Substitutions in a nanobody modelled against 2-oxo-tetronate isomerase

The surface of 2-oxo-tetronate isomerase that this nanobody covers is made mostly of loops, with a few helical residues alongside. It mixes hydrophobic side chains, charged groups and exposed backbone. All structures and changes in binding described here come from computation rather than experiment.

The target sequence is: MPNFAANLSMMFTELPFLDRFAAAREAGFDAVEFLFPYAVEARQIAMRLERHHLQLAVFNFPPGDWEHGERGIACDPRRGEEFRTNVQLALNYALALGAKQLHCMSGIVPPGMSLERARQSLIGNLQFAADACRPHGINVLIEPINRFDMPGYFLNHSQQAADVIADCQRSNIFLQYDIYHMQRMEGELSNTIRALLPLIRHIQIADTPGRHEPGTGEINYRHLFKLLDQVGYVGWVGCEYRPASDTVAGLGWREQLTTATGTTGA

The starting nanobody is: QVQLQESGGGLVQPGGSLRLSCAASGFTIISYNMSWVRQAPGEGREWVSSISKGGGRTYYADSVKGRFTIARDNVKNTLYLLMDSLKSDDTAVYYCARFREFTSLDSWGQGTQVTVSS

The predicted pose of the binder on its target:
Amino acid sequence: MPNFAANLSMMFTELPFLDRFAAAREAGFDAVEFLFPYAVEARQIAMRLERHHLQLAVFNFPPGDWEHGERGIACDPRRGEEFRTNVQLALNYALALGAKQLHCMSGIVPPGMSLERARQSLIGNLQFAADACRPHGINVLIEPINRFDMPGYFLNHSQQAADVIADCQRSNIFLQYDIYHMQRMEGELSNTIRALLPLIRHIQIADTPGRHEPGTGEINYRHLFKLLDQVGYVGWVGCEYRPASDTVAGLGWREQLTTATGTTGA
Amino acid sequence: QVQLQESGGGLVQPGGSLRLSCAASGFTIISYNMSWVRQAPGEGREWVSSISKGGGRTYYADSVKGRFTIARDNVKNTLYLLMDSLKSDDTAVYYCARFREFTSLDSWGQGTQVTVSS
């Protein structure tokens, strides 16, 4: 059975952020993830992780000005100084929170900038981030994201991400494989997971259409969860979806899609 | 355009009751997690209560449990806070708010003043 982590930026949002940790534990999660902790003191988050015995699977470097459409800054060569400052801030949080993985969002390609310049900027910034993280045993992850949710995003395909990782020539850069994004961009989920398994250190799930719970859409998650167990994936599987209704009421899929008989867990 | 308008505040004696209303326009409240938040003079904002999208579950801060009730009327697109057994510590401006998925609350009303005389 896969090791599920609750994405607290999208799940349990009926509650204030700091109260979502207890809710995830009460719902039977042993791990959490979230996007950006920087508006909250690290100590407050650390207290909740410790109190509720939760592991932290991943969070992101600062993404730039999210409210005004920025989705990471790593592919923008004009923002290298800001990126380096962001790496230090993220490291301070990661050390305080016990995180072993940080996701670097590639960003939206600046208007008029060539894809090769954006790629070179991303590689250079990933190399810097990886070198800063390595002494602390922290991996840097990159994630291909579908172009429909993030128009203009640099990194959209799994092979593109694999090629960037190889060109960085660092031992602590890996792939975050989001099944939802890859279904929307390229499909071939089973074959790609098998082929890229040596690079994958985090997997995320949602269904499509709608980005709701596994089992609400077209992705065969019963097959994919069986596949993850068969290939020996032992990392976290981040539940990054919009609950169709109440978060807790929508959690039945964990039992329904992971049992050999399809038992509802009654 | 998203708008939230609170009303129903006023001056009450300790042990009294009030019903706050929040009229929403520009979105359908059943599709969002909705909250009441309050701010006393010179204090930070304090979360009071939430109701899940779809109207399924309600949540309360420990300071108001058993005294306050959050509700919504989907036909009128209106959120309510029924406040009973009011205390002087409940004196604040009360705001209704909408949660966003990736950040804190993204939209606020103008607020309504609740004053509980000592």

Residues are numbered sequentially along each chain, with no antibody numbering scheme. The substitutions fall in CDR2 and CDR3, two of the nanobody's binding loops. Each mutant is made from, and compared with, the current lead, meaning the best design so far. At first this is the starting nanobody, which cannot be placed reliably on the target, so its residues have no contacts we can trust.

The first mutant, Y59G, strips the aromatic side chain from binder Tyr59 in CDR2. In its presence, predicted binding appears diminished. The placement stays uncertain, so no particular contact explains the loss.

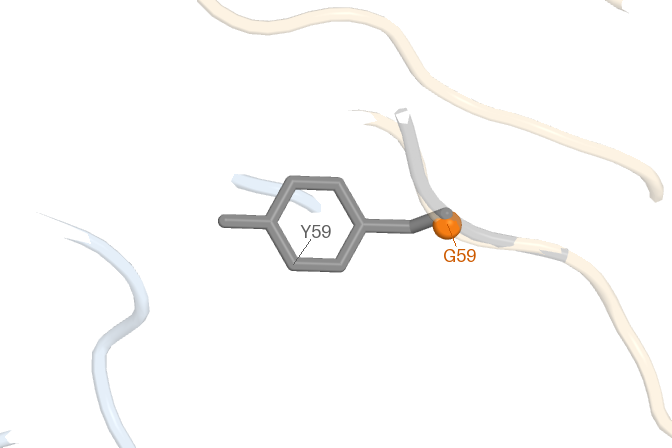
Y59G, with the old binder laid onto the new pose, the old side chain gray and the new one orange; target residues, blue in close-ups, are too distant to be drawn here. Throughout, dashed lines are the polar contacts of just the one model drawn; the text goes by what most predictions agree on, which may be fewer bonds.

E101D shortens binder Glu101 in CDR3 by one carbon while keeping its negative charge. What it does, basically, is reduce predicted binding. Again there is no dependable pose from which to read a cause.

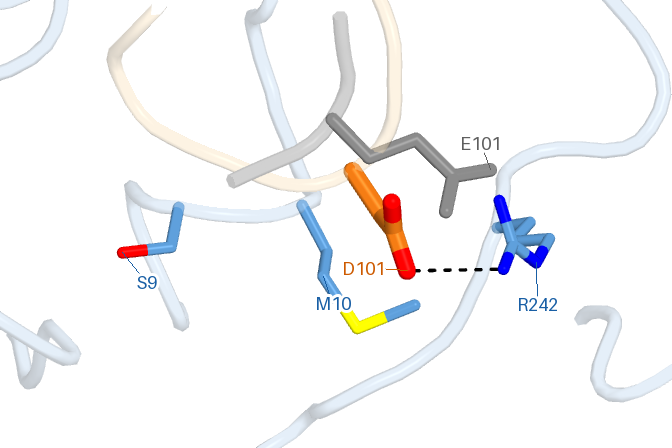
E101D, shown with target Ser9, Met10 and Arg242.

S52Y replaces the small Ser52 of the binder's CDR2 with a bulky aromatic residue. If it is engineered in, the target is expected to find the nanobody a looser partner. Where the new ring would lie remains unclear.

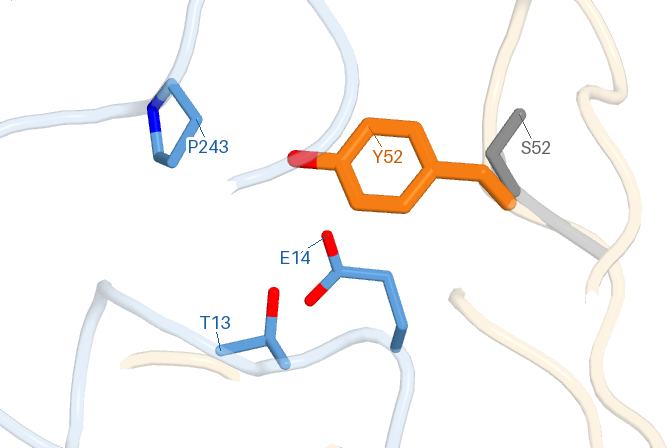
S52Y, with the old binder laid onto the new pose near target Thr13, Glu14 and Pro243.

E101W returns to binder Glu101, exchanging its acid for a large, neutral indole. Modelled against the target, this variant shows a loss in affinity, and its position is unresolved. Both a shorter acid and a large aromatic thus fare worse than glutamate, for reasons the structures do not reveal.

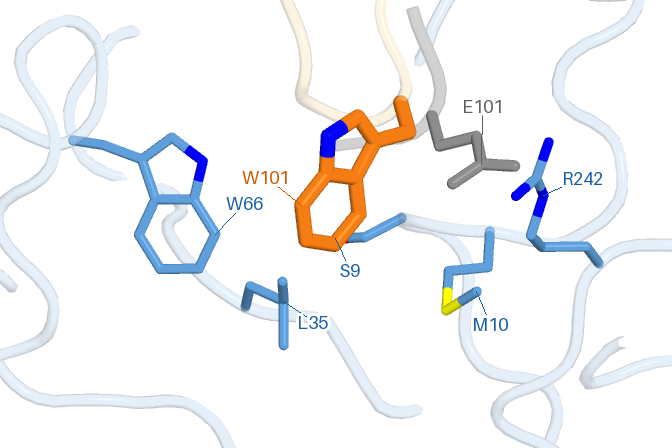
E101W, shown with target Ser9, Met10, Leu35, Trp66 and Arg242.

R57N turns the long, positive Arg57 in CDR2 into a short, neutral amide. For this binder, the substitution is predicted to hinder binding. Length or charge could matter, but the model is too uncertain to say.

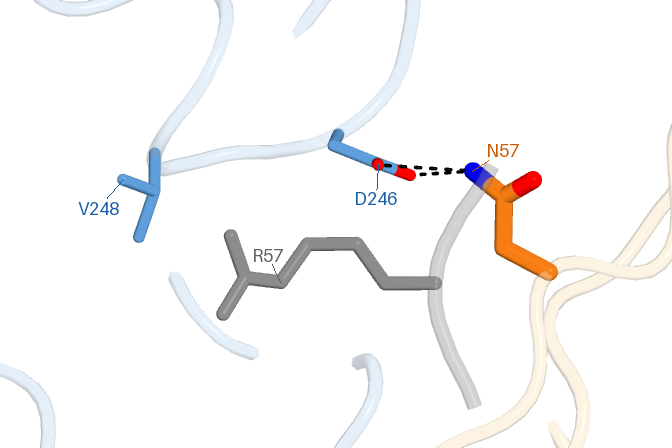
R57N, shown with target Asp246 and Val248.

Y59K puts a flexible, positive side chain in place of the ring of Tyr59. Introduced into the binder, it compromises the computed affinity, and no trustworthy contacts emerge. Since glycine also does worse here, the tyrosine may supply something both replacements lack.

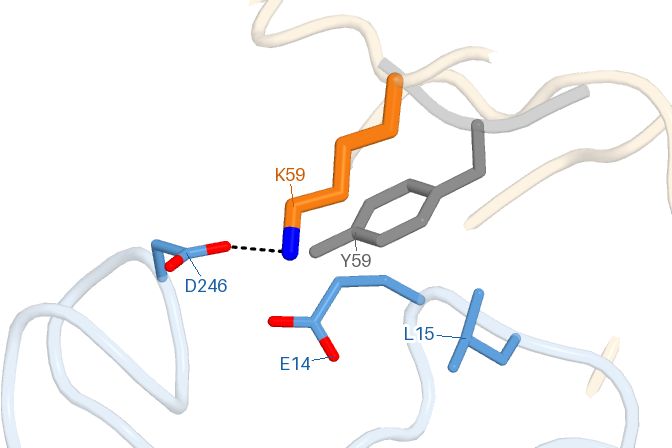
Y59K, shown with target Glu14, Leu15 and Asp246.

The next mutant combines S50Y in CDR2 with F99L and F102Y in CDR3, enlarging binder Ser50, trimming Phe99 and adding a hydroxyl to Phe102. With all three present, modelled binding appears diminished. The pose is still unsettled, and no single substitution can be blamed. The starting nanobody remains the current lead.

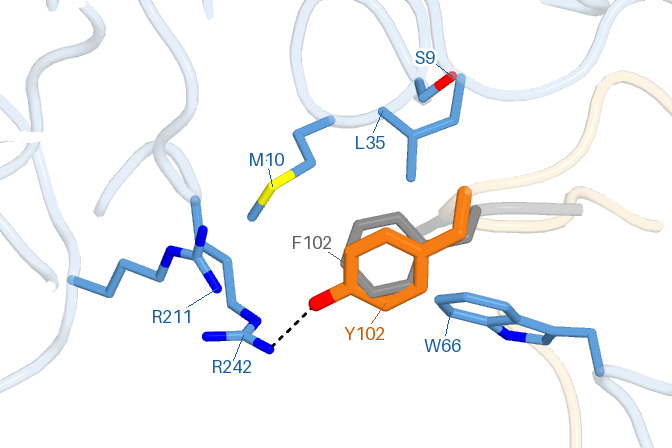
F102Y, shown with target Ser9, Met10, Leu35, Trp66, Arg211 and Arg242.

Another combination joins R57K in CDR2 to F102Y and L105A in CDR3. It keeps the positive charge of binder Arg57, adds the same hydroxyl to Phe102 and cuts Leu105 back to a methyl group. What this set does is boost predicted binding, and it becomes the current lead.

The nanobody now has a well-defined position. Its Tyr102 rests against target Met10, Leu35 and Trp66, hydrogen-bonds to Arg242, and pairs backbone to backbone with Ser9. Binder Lys57 hydrogen-bonds to target Ser245, while binder Ala105 just grazes target Ala39. Tyrosine plausibly suits a hydrophobic patch with a polar rim. However, F102Y also appears in the previous mutant, so the credit belongs to the three substitutions together.

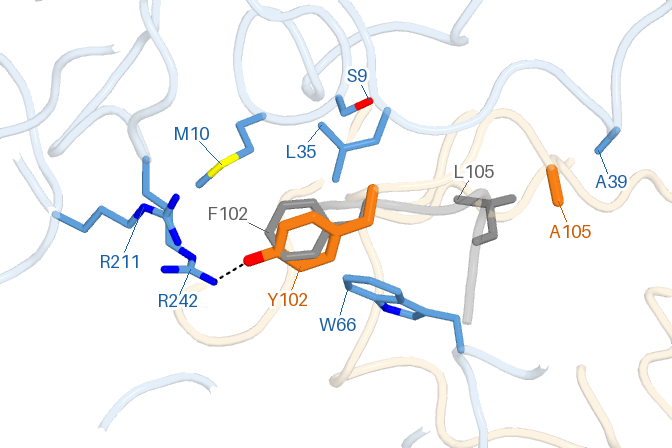
F102Y and L105A, shown with target Ser9, Met10, Leu35, Ala39, Trp66, Arg211 and Arg242.

T103V swaps a hydroxyl for a methyl at binder Thr103, a CDR3 residue that only brushes target Phe36. If it is built in, the target is predicted to find the nanobody a looser partner. The pose becomes unreliable again. So light a contact hardly explains this, though the hydroxyl may help the loop hold its shape.

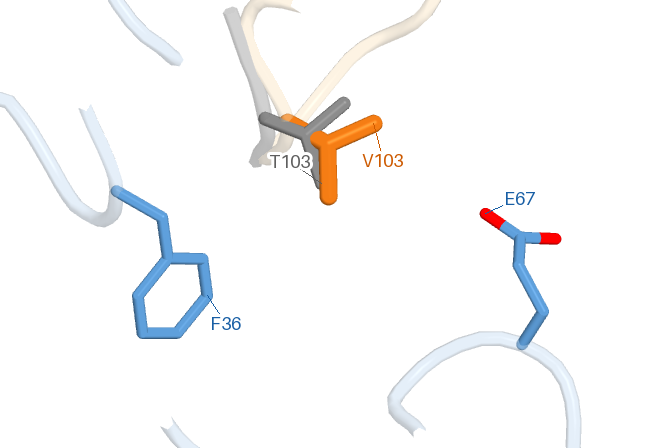
T103V, shown with target Phe36 and Glu67.

S104G removes the side chain of the next CDR3 residue. Binder Ser104 lies against target Phe17 and Pro37, pairs its backbone with that of Phe36, and hydrogen-bonds to the backbone of Phe36, Pro37 and Ala39. Modelled against the target, this variant shows a large loss in affinity, and it can no longer be placed with confidence. Glycine gives up the side-chain contacts and makes the backbone more flexible, either of which could be responsible.

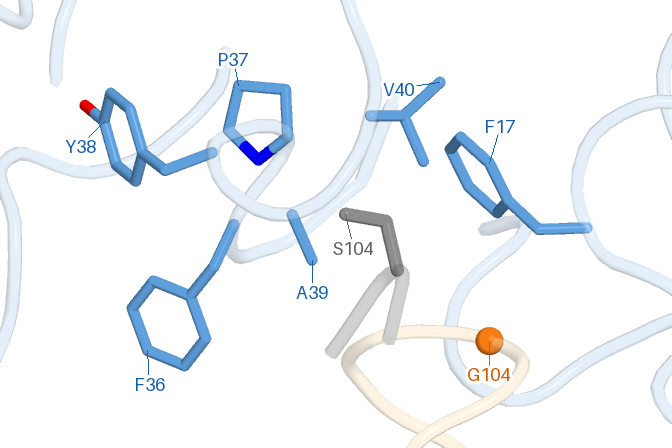
S104G, shown with target Phe17 and the stretch from Phe36 to Val40.

D106E lengthens Asp106 in the binder's CDR3, which hydrogen-bonds to the backbone of target Phe17. For this binder, the substitution is predicted to help binding, and it is carried into the current lead. Glu106 keeps that hydrogen bond and also packs against target Pro16, although binder Asn33 loses a hydrogen bond to target Thr13. The extra carbon probably adds contact surface while still letting the acid reach the start of a helix, where exposed backbone amides welcome a negative charge.

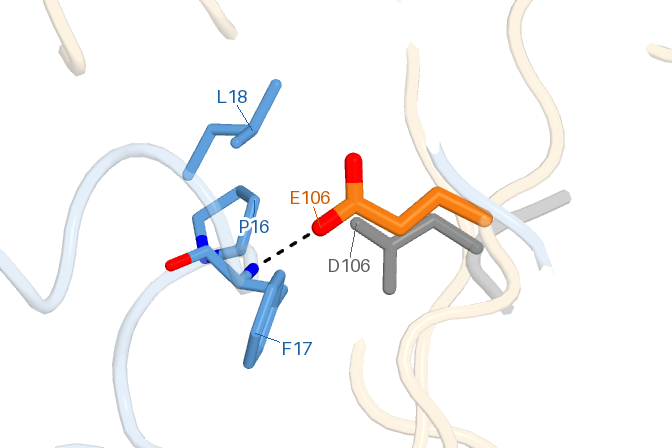
D106E, shown with target Pro16, Phe17 and Leu18.

S50H, K57R and R100W come together. In CDR2, binder Ser50 hydrogen-bonds to the backbone of target Glu14, and binder Lys57 makes a hydrogen bond to target Ser245 and a salt bridge with Asp246. In CDR3, Arg100 lightly touches target Arg20 and Glu67. Introduced into the binder, the trio severely compromises the computed affinity, leaving no reliable pose. Crowding by either new ring is possible, but the effects cannot be separated.

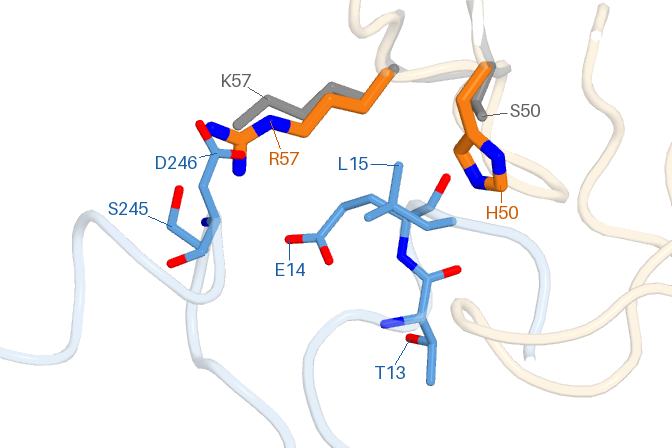
K57R and S50H, with the mutant laid onto the earlier design's pose near target Thr13, Glu14, Leu15, Ser245 and Asp246.

S50K changes only binder Ser50, replacing the hydroxyl that meets the backbone of target Glu14 with a long, charged chain. In its presence, predicted binding appears greatly diminished, and the placement becomes uncertain. A nearby target glutamate is evidently not enough to make lysine welcome. Limited room is a reasonable inference, and it also fits the mutants carrying tyrosine or histidine here, though those contain other changes.

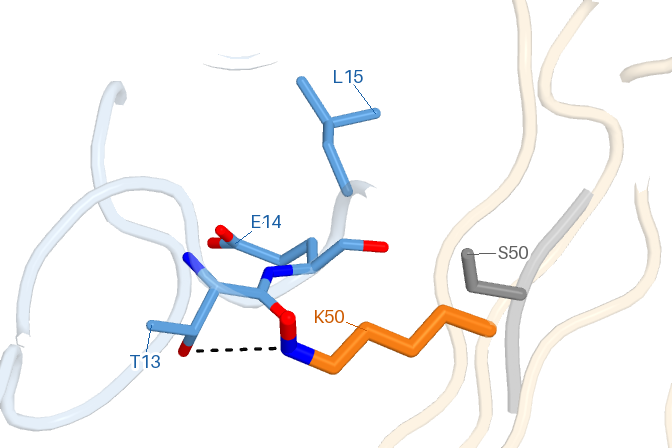
S50K, shown with target Thr13, Glu14 and Leu15.

F99L, on its own, replaces the ring of binder Phe99 in CDR3, which lies against target Glu14, Leu15 and Pro16. What it does is boost predicted binding by a large margin, making this mutant the current lead.

Leu99 keeps the contacts with target Leu15 and Pro16 but gives up Glu14. Elsewhere, binder Lys57 now packs against target Asp246, binder Tyr59 hydrogen-bonds to the same aspartate, and the backbone of binder Arg100 hydrogen-bonds to target Arg20. The smaller hydrophobic side chain may let both loops settle more closely. F99L also belongs to the earlier losing mutant with S50Y, which shows how a useful substitution can be hidden by its companions or its background.

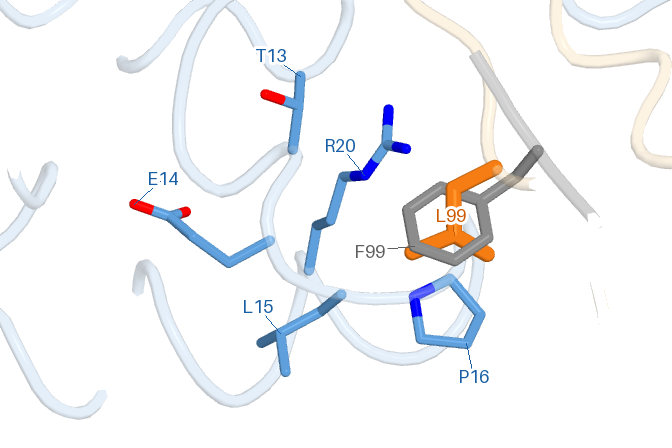
F99L, shown with target Thr13, Glu14, Leu15, Pro16 and Arg20.

K57R, R100S and S104A alter three contact points. Binder Lys57 packs and forms a salt bridge with target Asp246, while binder Arg100 has its backbone bond to target Arg20 and a salt bridge with Glu67. Binder Ser104 still touches target Phe17 and Pro37 and bonds to the backbone of Phe36, Pro37 and Ala39. Modelled against the target, this variant shows essentially no change in affinity, so the current lead stays.

Binder Arg57 retains the salt bridge and leans on target Ser245. Binder Ser100 keeps only the backbone bond, and Ala104 only the packing against target Phe17. Binder Tyr102 also loses its hydrogen bonds with target Ser9, and binder Glu106 its packing against target Phe17. The contrast between alanine and glycine suggests that having a small side chain at position 104 matters more than the hydroxyl, although the accompanying substitutions could be offsetting a loss.

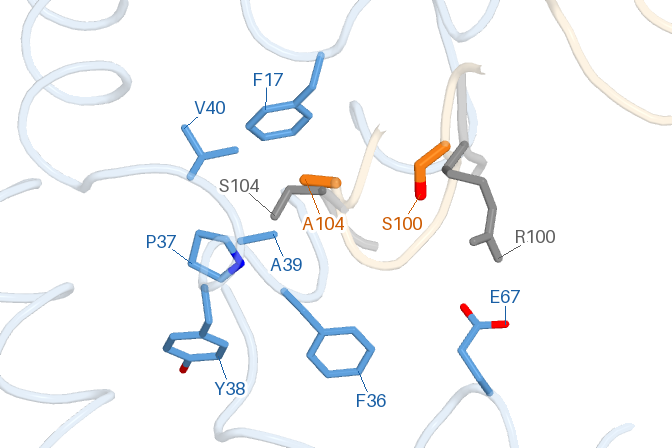
S104A and R100S, shown with target Phe17, Phe36 through Val40, and Glu67.

The best design overall carries R57K, F99L, F102Y, L105A and D106E. It has a confidently modelled interface and is predicted to bind far better than the starting nanobody.

Its sequence is: QVQLQESGGGLVQPGGSLRLSCAASGFTIISYNMSWVRQAPGEGREWVSSISKGGGKTYYADSVKGRFTIARDNVKNTLYLLMDSLKSDDTAVYYCARLREYTSAESWGQGTQVTVSS

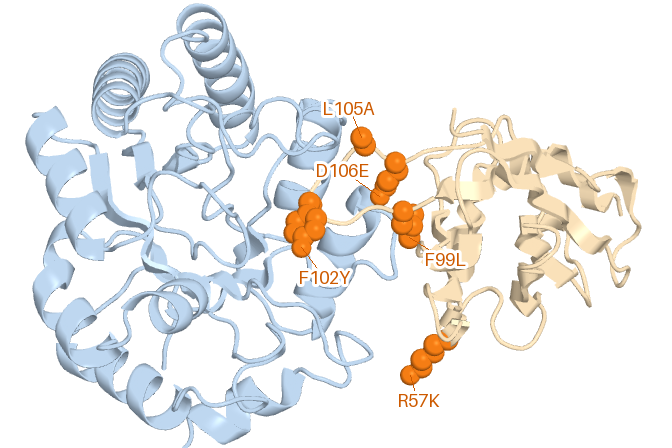
The whole final complex, with the target pale blue, the binder pale orange and the side chains that differ from the start as orange spheres.

The predictions favor a binder that covers two hydrophobic patches. Target Leu15 and Pro16 are met by binder Leu99 and framework Trp47, with binder Ser35 and Trp108 also on the proline; leucine serves better than phenylalanine at 99. Target Met10, Leu35 and Trp66 receive binder Tyr102, which is favored as part of a set with Lys57 and Ala105.

Around these patches, the models favor complementary polar groups. Glutamate beats aspartate at binder position 106, reaching target Pro16, Phe17 and Arg20. A positive residue at 57 and tyrosine at 59 engage target Asp246. Framework Arg45 pairs with target Asp19, though it also sits near the like charge of target Arg48.

Finally, the predictions favor keeping the binder's Ser50 and Thr103, along with a small side chain at 104. They argue most strongly against bulk at 50 and glycine at 104, and also against valine at 103. With less structural support, they discourage the replacements tried at binder Ser52, Tyr59 and Glu101, and asparagine at 57.